Nanobody design against a dinitrogenase iron-molybdenum cofactor biosynthesis protein from Spirochaetota

Target sequence: MKTAIPTNDKISISNVFGRAEYFAIFDESGIVEILDNRENAKLPGGAGINTAQALIKNEVNRIITIDFGPKAKDTIKDRNIEVIMVKEEKTINDLIKQYK

Starting nanobody: QVQLVESGGGSVQAGGSLRLSCAASGTTISNYNMGWFRQAPGKEREGVAALFTSDGSTYYADSVKGRFTVSLDNAKNTVYLQMNSLKPEDTALYYCAAINASEGKVSFRNGYDYWGQGTQVTVSA

Here is the predicted structure of the unmutated complex.
Amino acid sequence: MKTAIPTNDKISISNVFGRAEYFAIFDESGIVEILDNRENAKLPGGAGINTAQALIKNEVNRIITIDFGPKAKDTIKDRNIEVIMVKEEKTINDLIKQYK
Amino acid sequence: QVQLVESGGGSVQAGGSLRLSCAASGTTISNYNMGWFRQAPGKEREGVAALFTSDGSTYYADSVKGRFTVSLDNAKNTVYLQMNSLKPEDTALYYCAAINASEGKVSFRNGYDYWGQGTQVTVSA
Repeated sequence: MKTAIPTNDKISISNVFGRAEYFAIFDESGIVEILDNRENAKLPGGAGINTAQALIKNEVNRIITIDFGPKAKDTIKDRNIEVIMVKEEKTINDLIKQYK
Repeated sequence: QVQLVESGGGSVQAGGSLRLSCAASGTTISNYNMGWFRQAPGKEREGVAALFTSDGSTYYADSVKGRFTVSLDNAKNTVYLQMNSLKPEDTALYYCAAINASEGKVSFRNGYDYWGQGTQVTVSA
């Protein structure tokens, strides 16, 4: 199961989804990829859609995020992808330990 | 004709240091994100370090953090892996790998388009 976490500093979960600069992608063995999302993050519009599409392209099955907008939600709606909403900033390592 | 050639491998005692080089030809290395991998006999190949060339960001496997450092020399079209405090467990064939930077990612498994032939590192107790 591939899980993606938005991050701007590669240490902590970002408060935003579509405009996050990076995604850390992990599975049961730990971090497997770091995705550079800055081209999507800088879009004048459609950042959430394009970010969600990038995660689909990278075969992500689960997203852990503080924020998840309606356009991103619509983009993944028919794609067996779980979204876990968290309320507070946590480190990526803590989230990996909790959800791997 | 993109080619990656590793060099700098060899034998060293535990606690020693080696610097591996990955020289690129047929392209400009800064157009690629780079990875270093290793494979010990009877084990799966594993990623040890990665580099985003756009901003110089580096990532390391837990087993080598604090001991290994990746650097880029654009003028020499070469990526380096500085390996300090070497352990017998670091004994492996070391490969560099490249993926077009436009793919926007680095990986610790595979998914790179170009691979070198490898350079052997042997660390004795």

The site centers on the target strand from V32 to D36, flanked by K10, Y22, D27 and R38. The nanobody's CDR3 pairs with this strand through backbone hydrogen bonds, and CDR2 lies alongside. Numbering is sequential along each chain, not by an antibody scheme. All structures and outcomes here are computed, and none has experimental support. Each step changes the incumbent, the best nanobody so far.

The first step is F52->L/G104->L. F52 in CDR2 packs against target I34 and D36, and G104 in CDR3 makes a backbone hydrogen bond to D36. The pair is predicted to be beneficial and is carried forward. L52 only grazes target Y22 and D36, and L104 keeps the backbone bond. Binder S54 gains a hydrogen bond to target D36, and binder D55 a salt bridge to target K10. Leucine may steady CDR3 better than glycine, but neither change is isolated.

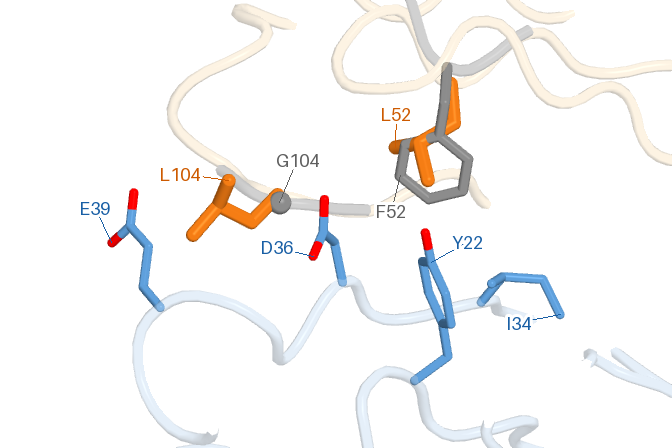
F52->L/G104->L near target Y22, I34 and D36, with old side chains gray, new ones orange and target residues blue. Throughout, dashed lines are the polar contacts of just the one model drawn; the text goes by what most predictions agree on, which may be fewer bonds.

Next comes S54->P/E103->T/F108->W. S54 hydrogen-bonds to target D36 and R38, E103 brushes target K57, and F108 both pairs with and packs against target V32. The variant underperforms badly in silico and cannot be placed reliably. Proline's lack of a hydroxyl and tryptophan's bulk are both plausible causes.

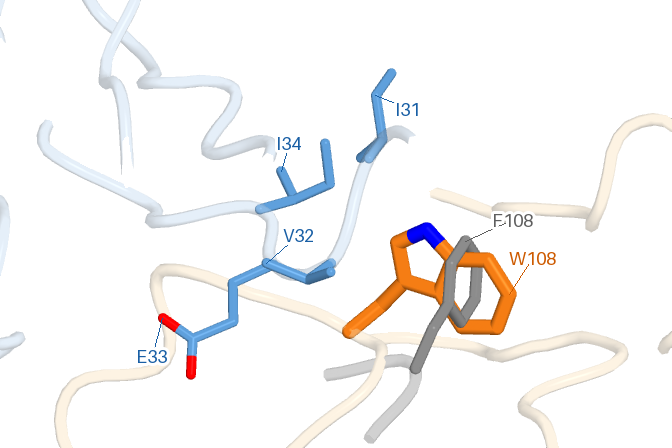
F108->W overlaid on the incumbent's pose, beside target I31 to I34.

S107->G/F108->L alters S107, which hydrogen-bonds to the target V32 backbone and packs against E33, along with its neighbor F108. The predicted effect is strongly deleterious, and no dependable pose emerges. Losing the hydroxyl and the ring together may loosen this end of the paired strand.

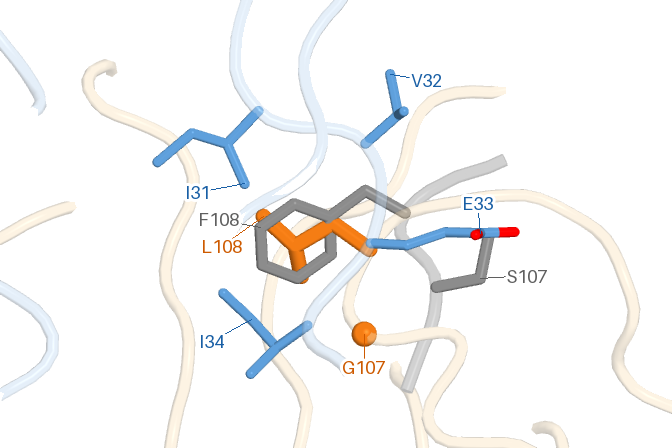
S107->G/F108->L overlaid on the incumbent's pose, beside target I31 to I34.

S57->K/F108->S replaces a serine that hydrogen-bonds to target K10, and the phenylalanine against target V32. It falls far below the incumbent in silico, with its placement unresolved. The new lysine could repel K10, and serine offers little hydrophobic packing.

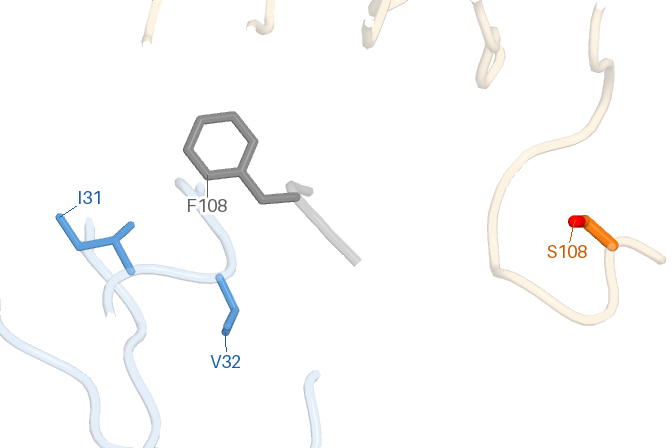
F108->S overlaid on the incumbent's pose, near target I31 and V32.

L104->F/F108->L swaps residues whose backbones bond to target D36 and V32, respectively. The swap is predicted to be deleterious, and the pose is uncertain. Both new residues could in principle make those bonds, so side-chain shape may be at issue.

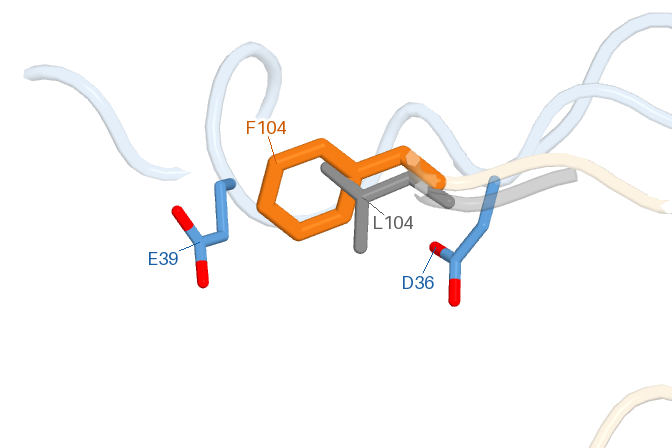
L104->F near target D36 and E39.

In Y59->K/L104->I/V106->L, the original Y59 hydrogen-bonds to target K10 and packs against K10 and I34. L104 pairs with target D36, while V106 pairs with and rests on target I34. The variant underperforms by a wide margin in silico and has no trustworthy pose. Lysine trades a ring for a positive charge beside K10, though either CDR3 change could also contribute.

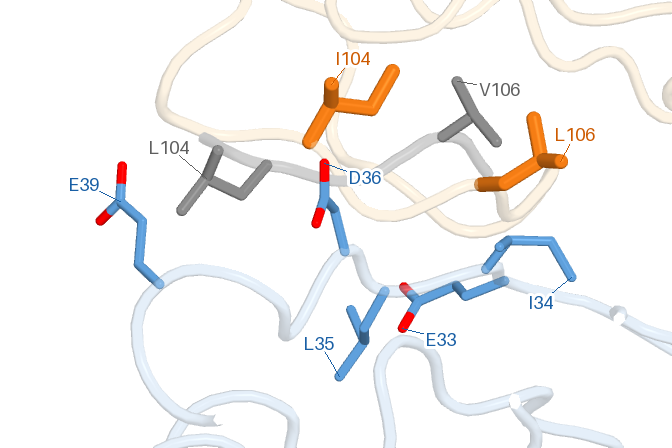
L104->I/V106->L overlaid on the incumbent's pose, along target E33 to D36.

L52->M/Y59->F changes the leucine that grazes target Y22 and D36, and the tyrosine against target K10 and I34. This step is predicted to be beneficial and becomes the incumbent. M52 packs against target Y22, I34 and D36, while F59 keeps its packing but loses the hydrogen bond. Flexible methionine probably fills this patch better than leucine, although its effect is not tested alone.

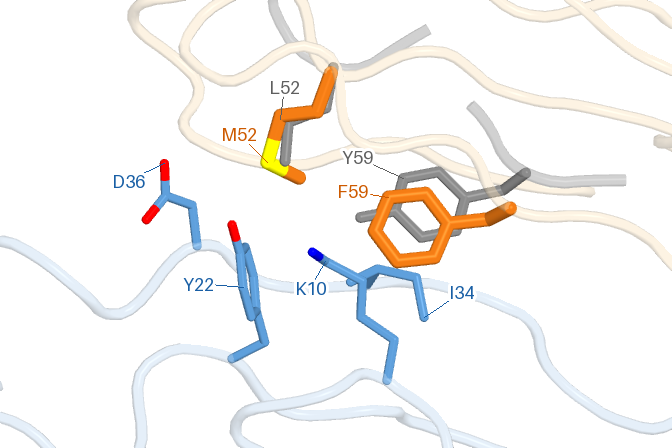
L52->M/Y59->F among target K10, Y22, I34 and D36.

S57->E/F59->Y/R109->K follows. S57 now hydrogen-bonds to target K10 and Y22, F59 packs against target K10 and I34, and R109 forms a salt bridge with target D27 and rests on V32. The variant outperforms the incumbent in silico, and all three changes are kept. Y59 restores the hydrogen bond to K10, E57 only brushes K10, and K109 retains arginine's contacts. Binder D55 loses its salt bridge to target R38 and sits against Y22, near the like-charged D36. These mixed contacts do not clearly explain the gain.

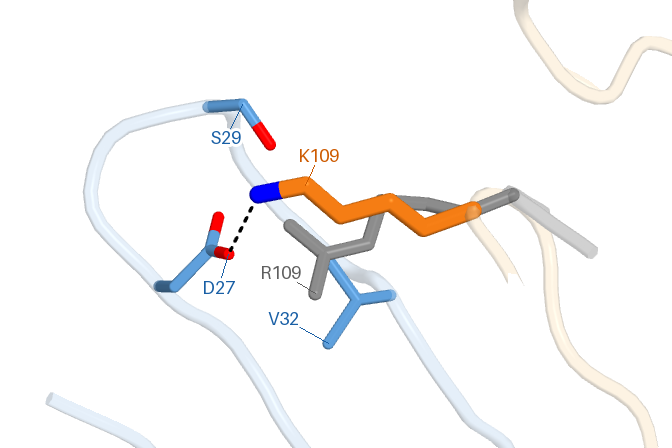
R109->K near target D27, S29 and V32.

D55->E/L104->V alters the aspartate that forms a salt bridge with target K10 and hydrogen-bonds to Y22, plus the leucine paired with target D36. It is predicted to be highly deleterious, leaving no credible pose. The longer acid may fit poorly between its partners, or valine's branching may disturb CDR3.

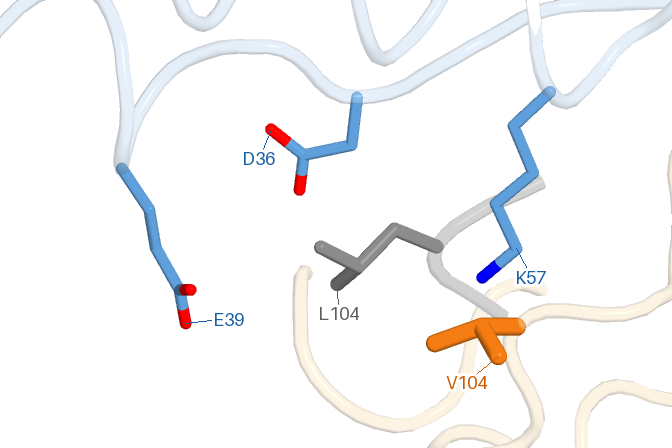
L104->V overlaid on the incumbent's pose, near target D36, E39 and K57.

S54->N/S107->K replaces two serines, the first hydrogen-bonded to target D36 and R38, the second to the target V32 backbone. The variant underperforms severely in silico, and its docking is uncertain. One or both sites may lack room for a longer side chain.

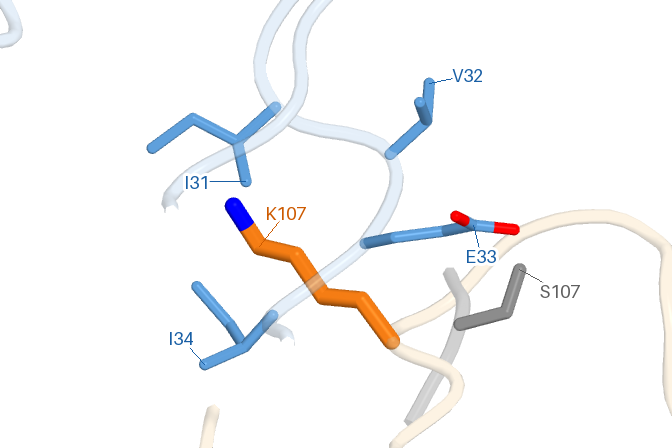
S107->K overlaid on the incumbent's pose, beside target I31 to I34.

D55->N/Y59->F changes two residues that make polar contacts with target K10. The prediction is deleterious, though a pose remains. N55 keeps the hydrogen bond to target Y22 and packs against R38, but both polar links to K10 disappear. Binder E57 takes up a salt bridge with K10, while binder E103 loses the one it has formed with target K57. Since F59 appears in an earlier improvement, the lost charge at 55 is the likelier cause.

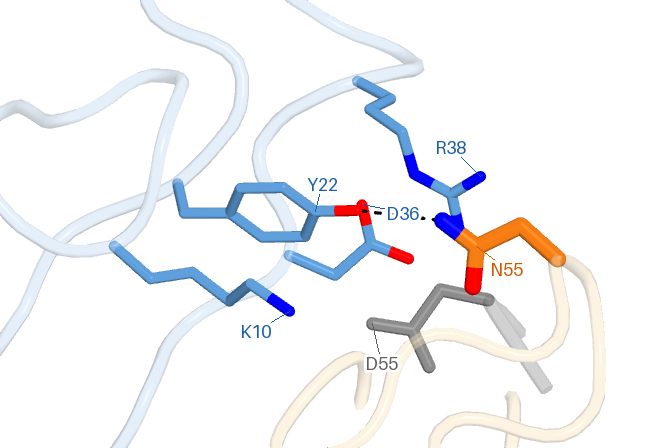
D55->N among target K10, Y22, D36 and R38.

L104->G/K109->R returns the residues facing target D36 and D27 to their starting identities. This is predicted to be strongly deleterious, with no reliable pose. R109 bridges to D27 in earlier incumbents, so suspicion falls more on the glycine.

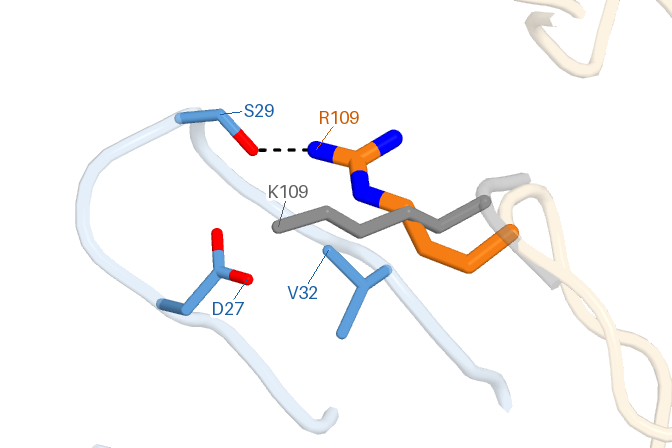
K109->R near target D27, S29 and V32.

D55->N/K105->T/V106->W combines the change beside target K10 with two along the strand. K105 forms a salt bridge with target E33, packs against L35 and hydrogen-bonds to N58, and V106 rests on target I34. The variant trails the incumbent greatly in silico and cannot be positioned with confidence. Threonine lacks lysine's charge and reach, and tryptophan may crowd the strand.

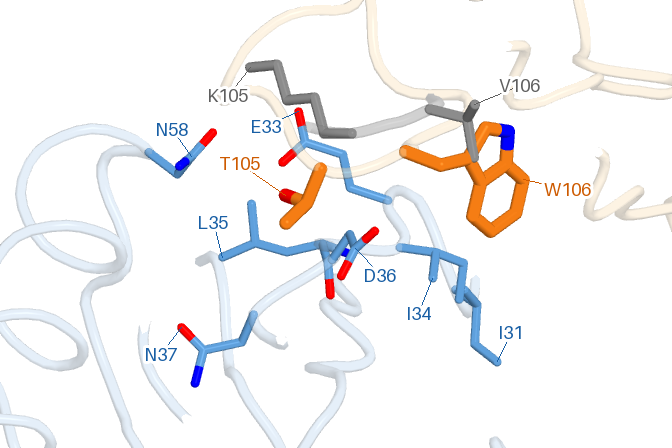
K105->T/V106->W overlaid on the incumbent's pose, near target E33, I34, L35 and N58.

E103->D/L104->Y/K105->V alters consecutive residues that bridge to target K57, pair with D36 and bridge to E33, respectively. The predicted effect is heavily deleterious, and the pose is unresolved. Valine cannot form a salt bridge, and the shorter aspartate may not reach K57.

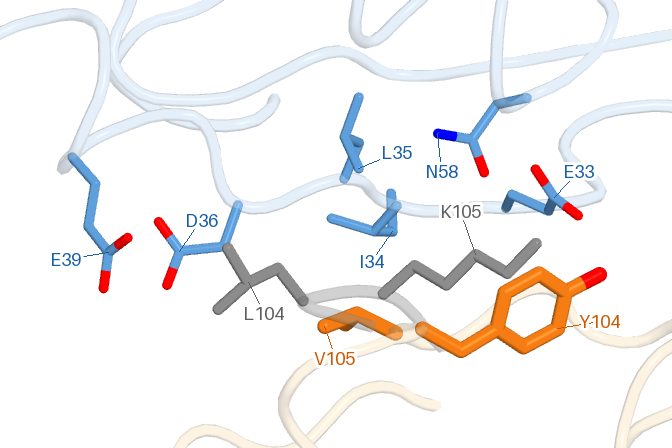
L104->Y/K105->V overlaid on the incumbent's pose, near target E33, L35, D36 and N58.

L104->G/G111->E changes the leucine paired with target D36 and a CDR3 glycine with no persistent target contact. It underperforms sharply in silico, without a dependable pose. Either change could alter the loop's shape.

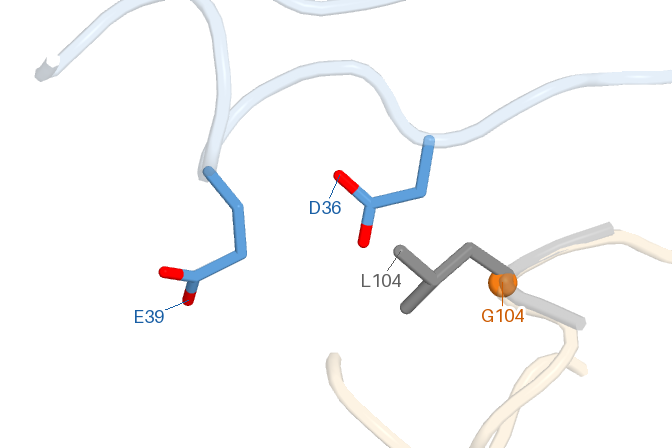
L104->G near target D36 and E39.

Y32->L/L104->G couples the same reversion with a change to a CDR1 tyrosine that makes no lasting target contact. This too is predicted to be strongly deleterious, and placement is uncertain. The recurring glycine suggests that L104 supports the loop, though binder Y32 might also do so.

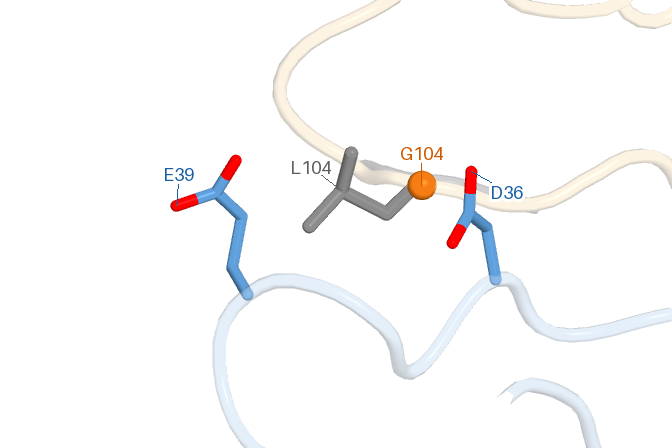
L104->G beside target D36 and E39.

L104->G/F108->V changes the residues paired with target D36 and V32, at opposite ends of the strand. The variant lags far behind in silico and yields no credible pose. Lost side-chain support for the pairing is a possible reason.

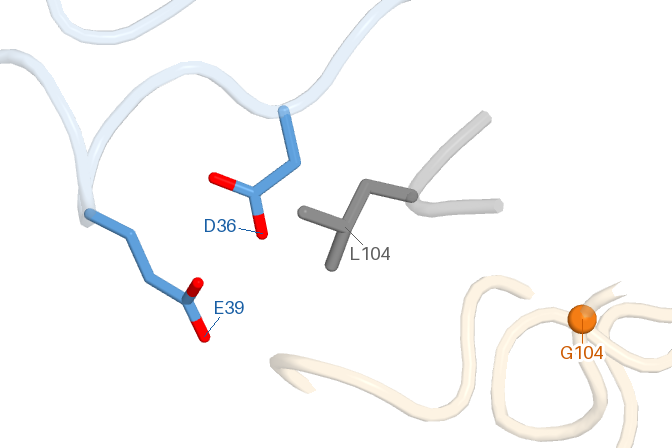
L104->G overlaid on the incumbent's pose, near target D36 and E39.

The best design overall is the incumbent from the eighth step, carrying F52->M/S57->E/G104->L/R109->K relative to the start. It greatly outperforms the start in silico, although its predicted interface is only moderately confident.

Final nanobody: QVQLVESGGGSVQAGGSLRLSCAASGTTISNYNMGWFRQAPGKEREGVAALMTSDGETYYADSVKGRFTVSLDNAKNTVYLQMNSLKPEDTALYYCAAINASELKVSFKNGYDYWGQGTQVTVSA

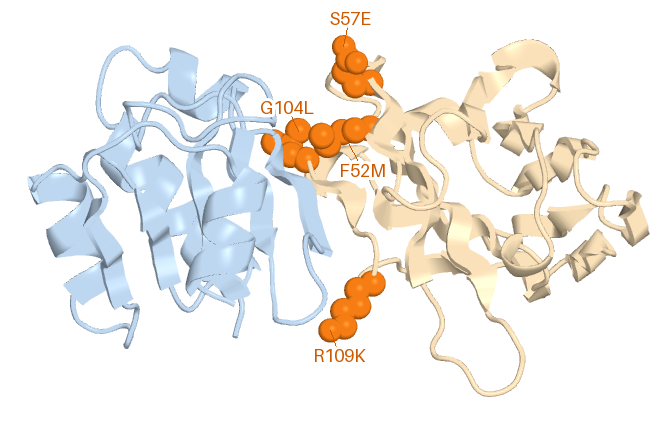
The final complex, with the target pale blue, the nanobody pale orange and side chains that differ from the start as orange spheres.

For this target, the predictions favor a CDR3 whose L104, V106 and F108 pair by backbone with target D36, I34 and V32, supported by a small hydroxyl residue at 107. They favor complementary charges around that strand: binder E103 for target K57, K105 for E33, and lysine or arginine at 109 for D27. In CDR2, the favored residues are a flexible hydrophobic methionine at 52 against target Y22 and I34, serine at 54 for D36 and R38, aspartate at 55 for K10 and Y22, and an aromatic ring at 59 over K10 and I34.

The predictions argue against replacing L104 or F108, enlarging V106, removing the charge at 55 or 105, and placing lysine beside target K10. Every step combines changes, so these preferences remain inferences about the individual positions.